Fitting a helical minibinder to a PLAT domain protein

A methionine sits on a beta strand of the target, a PLAT domain-containing protein from Bacteroidota, in a patch of hydrophobic side chains bordered by polar and charged ones. A 69-residue minibinder lay across this patch on its first and third helices. The structures and outcomes described here are all computational predictions, and none has been checked by experiment.

Target sequence: MKKDINFPAVTDVKIAIGKTIDDKGESDWYVYIINNKPIALNTVMIVSNASEEQSGGGRKTSTLRHSIEGLEPNTFAKVERIDPAVFSFYNQFWVSFYIGSELFDKKFTIEPFSEWEIADIEELEMQGKVAD

Starting binder: DELLEELLEIAKEFFEFEQERYPGLTEGYYELMIEQMIEYVGEYDDPDEKMRALMQFLTRFFQWFFNNQ

Predicted structure:
């Protein structure tokens, strides 16, 4: 039973942190999921945590729980706001979704980074950090 | 077990999130979800494998619910 877990590759799906400017002129940070596939993703589930160690050990903070019933082809969705205080931590995102009857999942990781290390994210038309 | 408690909290939060959008997710579904989740993730020892199993389980459970409404 345990060895029967199938791990099909996840391609053309990204998790990213993006920076925008709010109505008061202050930085506002969100997690985004980007669907670069030409097909929809269904029943998208996202869980995240932030931890001092890559293994998930050490001090932990903030978790994200979000779902999207359907994510259209070649689009993105705003998942949830993220506090820049966690950027010094390892931020891991477990993502799963269906394409038709086939289930896919992948763990994405954003290593600790500073706000000045962000770069253009073409799909979002904003600056941010894309997860590995 | 601290890991199991964390997994239960995640499952509860997802159920509550979906319940706000789908009132048909009654208490009976919650009890079924929790019972099956515990059994399913219990087949794995490694924390990352348990988390992966949890995500697969939740996604299957809610996809099943959405398809049978």
């Amino acid at each position: 039973m345990k060895k029967d877990i199938n791990f099909p590759a996840v391609t053309d799906v990204k998790i990213a942190i993006g920076k925008t400017i709010d109505d008061k002129g202050e930085s506002d940070w969100y997690v985004y999921i980007i669907n670069n596939k030409p097909i929809a993703l269904n029943t998208v589930m996202i869980v995240s945590n932030a931890s001092e160690e890559q293994s998930g050990g050490g001090r932990k903070t903030s978790t994200l729980r979000h779902s999207i019933e359907g994510l259209e082809p070649n689009t993105f969705a705003k998942v949830e706001r993220i506090d820049p205080a966690v950027f010094s931590f390892y931020n891991q995102f477990w993502v799963s979704f269906y394409i038709g009857s086939e289930l896919f999942d992948k763990k994405f990781t954003i290593e600790p980074f500073s706000e000045w290390e962000i770069a253009d994210i073409e799909e979002l038309e904003m600056q941010g950090k894309v997860a590995d | 077990d601290e890991l199991l408690e964390e997994l239960l909290e995640i499952a509860k939060e997802f159920f509550e999130f979906e319940q706000e959008r789908y009132p048909g997710l009654t208490e009976g579904y919650y009890e079924l979800m929790i019972e099956q989740m515990i059994e399913y993730v219990g087949e794995y020892d490694d924390p990352d494998e348990k988390m992966r199993a949890l995500m697969q389980f939740l996604t299957r459970f809610f996809q099943w619910f959405f398809n049978n409404q």

Each mutant carried one mutation and was compared with the reference, meaning the best design up to that point.

The first mutation, F17->K, replaced a ring on binder helix 1 that rested against target S67. The mutant was predicted to perform like the reference. The lysine hydrogen-bonded to the backbone of target R65 and paired with target E80, so polar contacts apparently made up for the lost packing.

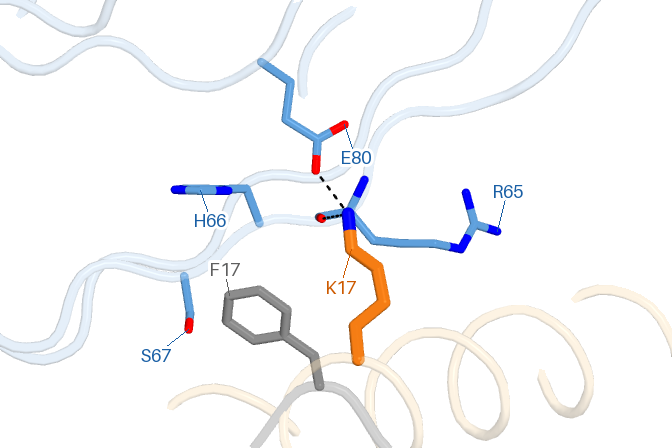
F17->K, with the old side chain in gray, the new one in orange, and target R65, H66, S67 and E80 in blue. Each close-up shows one of several predicted models, with close polar atoms joined by dashes; only those that persist from model to model count as bonds in the text.

On helix 3, R60->H changed an arginine that leaned on target L103. In the modelled complex, the mutant bound about as favorably as the reference. The histidine hydrogen-bonded to target Y98 instead, seemingly an even trade.

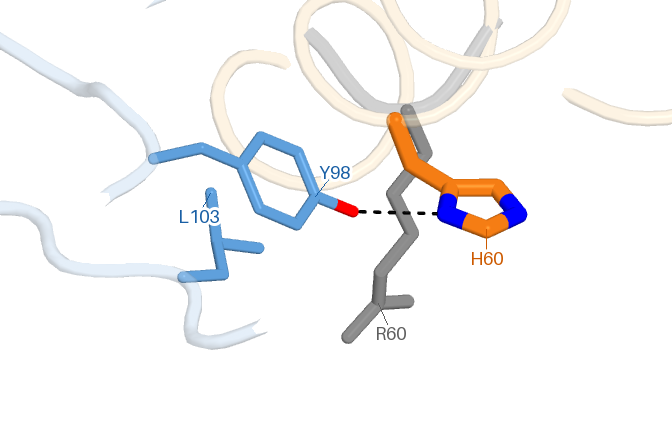
R60->H beside target Y98 and L103.

F14->S put a small polar group in place of a helix 1 ring nestled among target M45, V47, R65 and H66. Predicted affinity fell sharply. No reliable bound arrangement emerged, but serine was probably too small and polar to cover that surface.

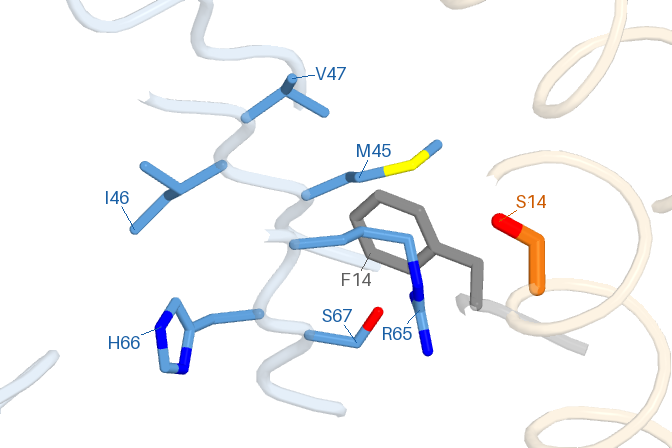
F14->S with target M45, I46, V47, R65, H66 and S67.

R60->K returned to the arginine lying against target L103 and kept its positive charge. The computed performance matched that of the reference. Lysine touched the same leucine, suggesting that either long side chain could supply this contact.

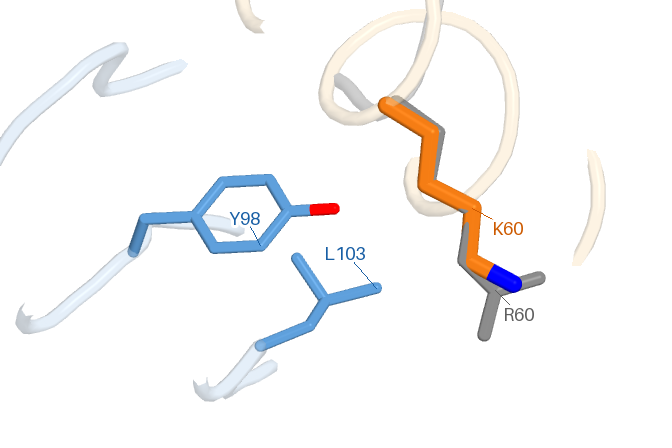
R60->K beside target Y98 and L103.

Early in helix 3, D48->Y replaced an aspartate that formed a salt bridge with target K107. Modelled binding was about as favorable as before. The tyrosine lay against target W94 and K107, and this packing may have offset the missing charge pair.

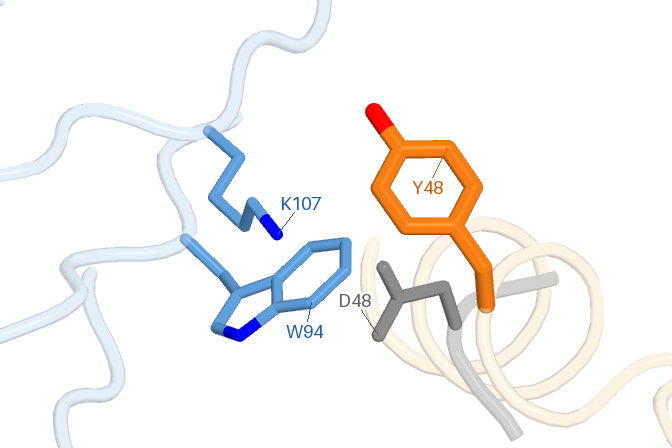
D48->Y with target W94 and K107.

One turn along, R52->F exchanged an arginine that touched target F7 and formed a salt bridge with target D105. Expected affinity was reduced. The mutant could not be placed on the target with confidence, although the loss of a positive partner for that aspartate was a plausible cause.

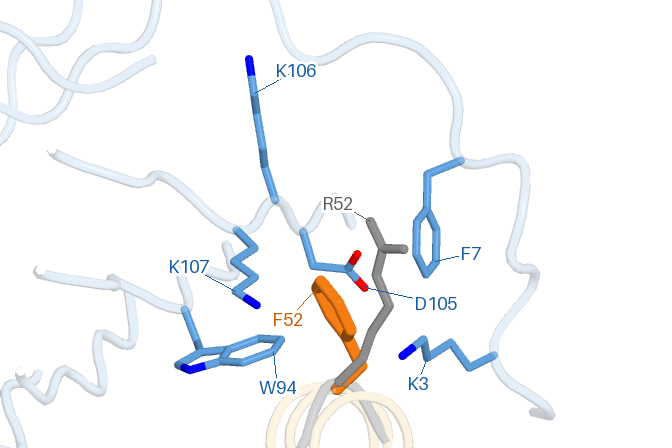
R52->F among target F7, W94, D105 and their neighbors.

F17->M swapped the ring resting on target S67 for a flexible, nonpolar chain. The mutant was predicted to outperform the reference by a wide margin and took its place. Methionine settled against target R65, while binder M55 gained a backbone hydrogen bond to target S96 and binder T59 shifted its packing from target M45 to S96 and F97. The whole binder may have seated better, but the same shifts had accompanied R60->H without benefit, so the contacts did not fully explain the gain.

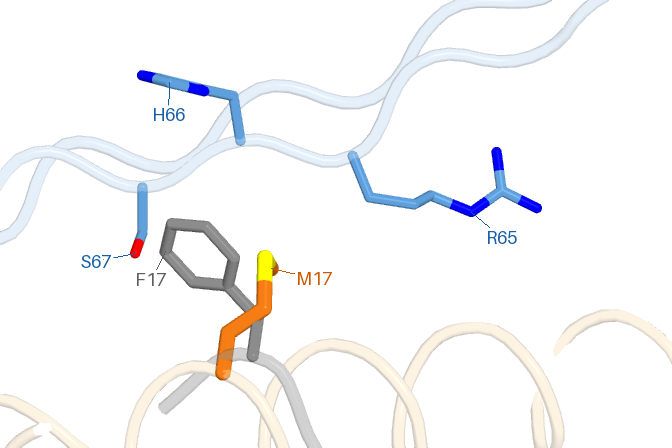
F17->M with target R65, H66 and S67.

On helix 3, Q56->R altered a glutamine that touched target L103 and hydrogen-bonded to target D105. In the model, this mutant bound more favorably and became the reference. Arginine kept the leucine contact, reached target F7 and formed a salt bridge with D105, whose backbone also gained a hydrogen bond from binder R52. Added reach and positive charge probably both suited this acidic spot with its hydrophobic neighbors.

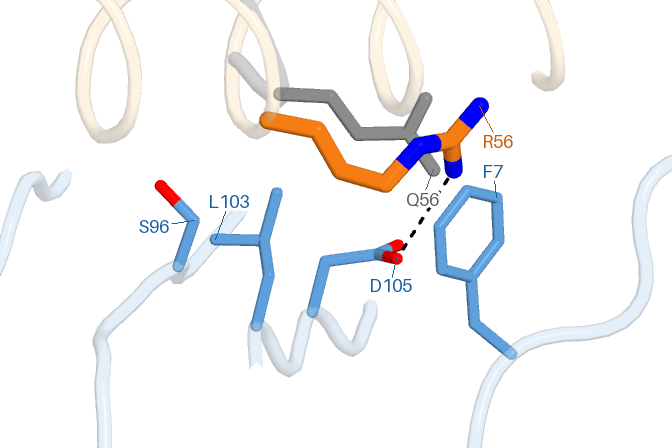
Q56->R with target F7, S96, L103 and D105.

M17->Q placed an amide where the binder's methionine now touched target R65 and H66. Predicted affinity dropped. Glutamine kept only the R65 contact; though similar in length, it may have packed less well while offering no charge in compensation.

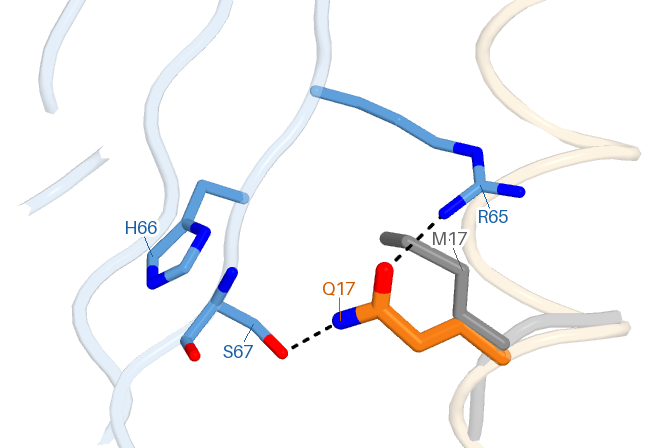
M17->Q with target R65, H66 and S67.

F14->L tried a smaller hydrophobic residue in place of the ring spanning target M45, V47, R65 and H66. The mutant was predicted to underperform the reference. Leucine reached only R65 of that group, which suggested, together with the serine result, that the position needed breadth as well as nonpolar character.

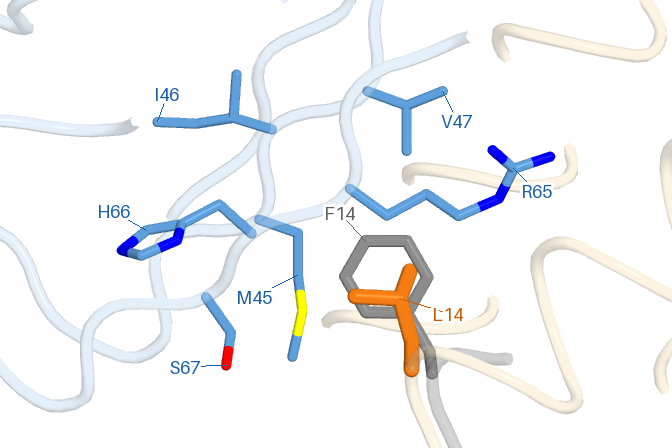
F14->L with target M45, I46, V47, R65, H66 and S67.

T59->M replaced a helix 3 threonine that hydrogen-bonded to target S96 and the backbone of target T43, while also touching F97, Y98 and L103 on the target. Modelled binding was less favorable. Methionine packed more widely, reaching target M45, and its backbone bonded to target Y98. However, the threonine's hydrogen bonds vanished, as did those from binder E18 and Y22, so the extra bulk may have nudged the binder out of position.

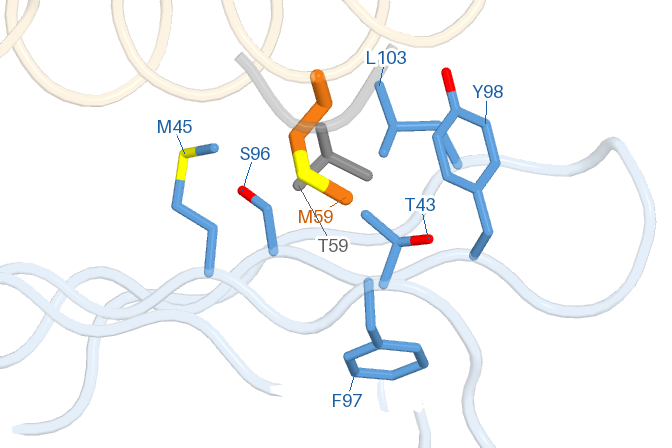
T59->M among target T43, M45, S96, F97, Y98 and L103.

Back on helix 1, E18->L exchanged a glutamate that hydrogen-bonded to target S67. Computed affinity was greatly reduced. There was no trustworthy pose to inspect, but leucine cannot make that hydrogen bond, which may have helped hold the helix in register.

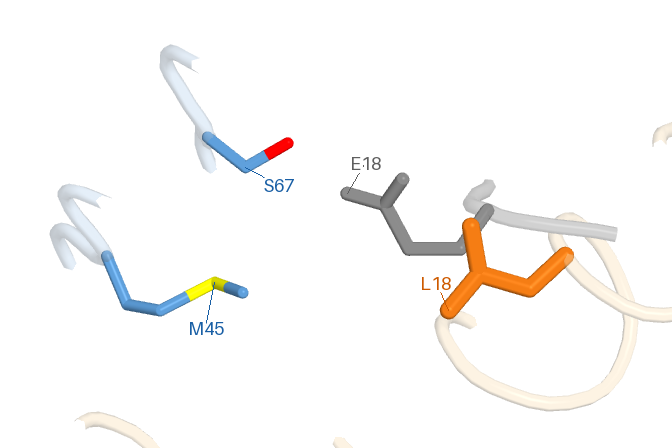
E18->L, with the mutant laid onto the earlier design's pose, near target M45 and S67.

R52->Y changed an arginine that by now touched target W94 and held target D105 by both side chain and backbone. The prediction put this mutant far behind the reference. Tyrosine retained only the tryptophan contact. As with phenylalanine, an uncharged ring seemed a poor substitute for the salt bridge.

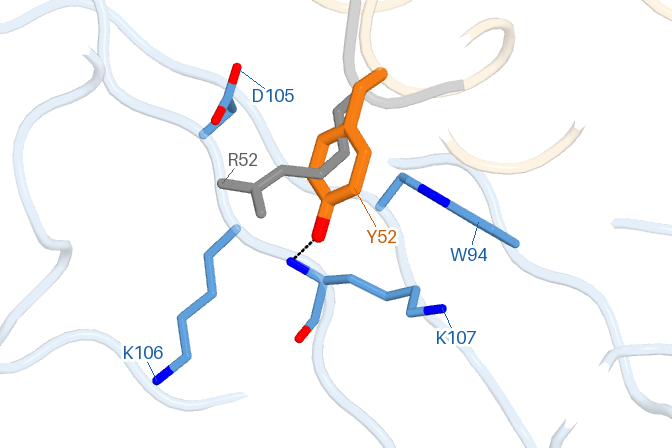
R52->Y with target W94, D105, K106 and K107.

R60->P replaced an arginine that only grazed target Y98 and L103 in the current reference. In the modelled complex, the mutant bound far less favorably. Proline packed against both residues, while binder R52 lost its hydrogen bond to the backbone of target D105. Since histidine and lysine had been tolerated, the likely cause was strain in helix 3: proline lacks the backbone NH that helical hydrogen bonding requires.

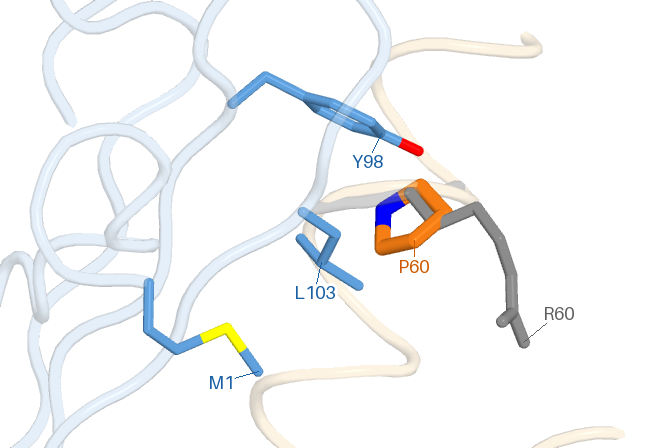
R60->P with target M1, Y98 and L103.

Near the end of helix 3, F66->K exchanged a ring that just brushed target T43. Predicted affinity improved, and the mutant became the reference. Lysine hydrogen-bonded to that threonine, and packing appeared between binder E18 and target M45 and between binder T59 and target S96. A polar side chain probably suited this edge better than a little-used hydrophobic ring.

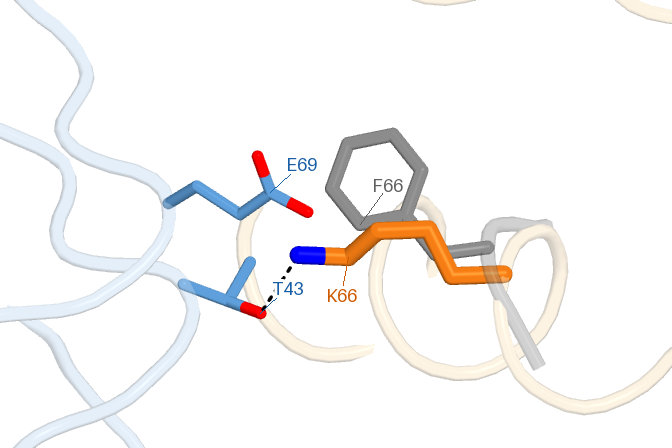
F66->K near target T43 and E69.

Y44->F removed the hydroxyl from a binder loop residue in marginal contact with target F7. The mutant was predicted to do about as well as the reference and was not kept. Phenylalanine found no consistent partner, suggesting that this position contributed little to the interface.

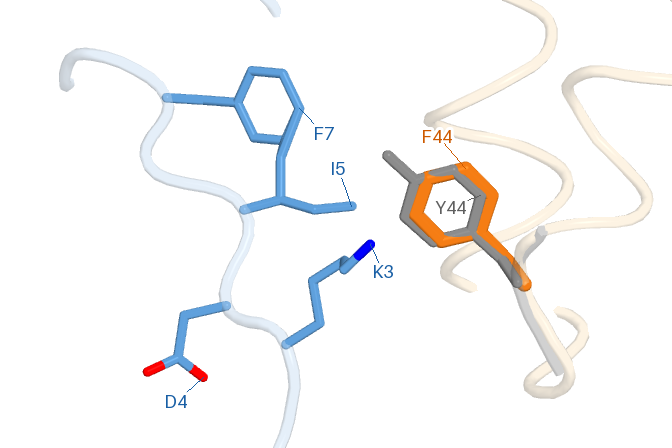
Y44->F near target K3, D4, I5 and F7.

R56->H shortened the side chain that lay against target F7 and L103 and paired with target D105. Modelled binding was much less favorable. Histidine touched only the leucine, and binder R52 and T59 lost their hydrogen bonds to the target backbone. Short and mostly neutral, it presumably could not engage the aspartate as arginine or even glutamine had.

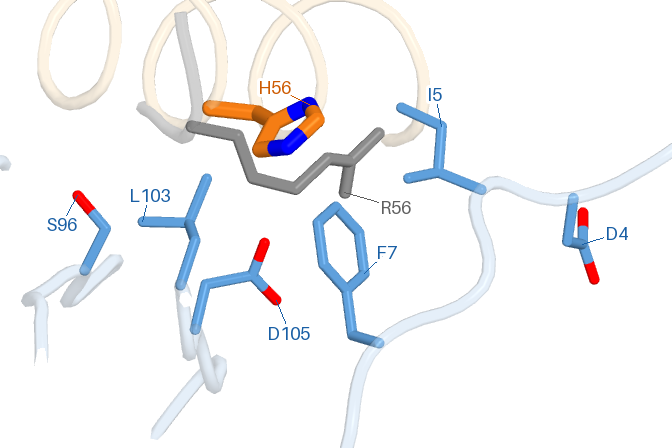
R56->H among target F7, S96, L103, D105 and their neighbors.

M17->D introduced a negative charge where methionine rested on target R65. Expected affinity was essentially unchanged, and the reference stayed. Aspartate formed a salt bridge with that arginine, binder E6 and I10 reached target T63, and binder D48 hydrogen-bonded to target W94. These gains apparently balanced the loss of the methionine's packing.

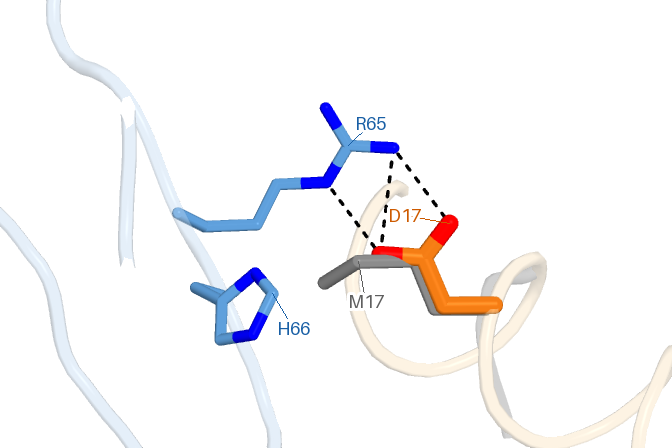
M17->D with target R65 and H66.

The best design overall carried F17->M/Q56->R/F66->K. It was predicted to be far better than the starting binder, and its interface was modelled with confidence.

Final binder: DELLEELLEIAKEFFEMEQERYPGLTEGYYELMIEQMIEYVGEYDDPDEKMRALMRFLTRFFQWFKNNQ

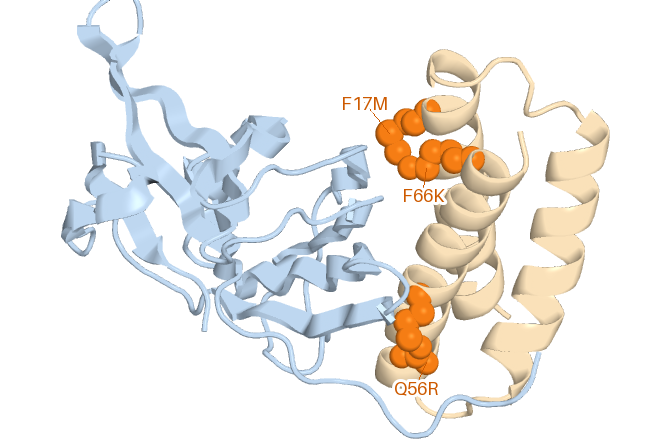
The whole final complex, with the target in pale blue, the binder in pale orange, and the side chains changed by F17->M/Q56->R/F66->K as orange spheres.

On helix 1, the predictions favored a broad aromatic residue at position 14 to cover target M45, V47, R65 and H66, and a glutamate at 18 to hydrogen-bond with target S67. Position 17 did best with methionine packing against target R65 or aspartate pairing with its charge. On helix 3, they favored arginines at 52 and 56 around target D105, a compact threonine at 59 between target T43 and S96, and a lysine at 66 reaching target T43. Binder M55 also lay on the central hydrophobic patch, though it was never varied.

Binder positions 44, 48 and 60 offered some freedom. The changes to avoid, according to the predictions, were shrinking the ring at 14, leucine at 18, phenylalanine or glutamine at 17, rings in place of the arginines at 52 and 56, a bulky nonpolar residue at 59, and proline within the helix at 60.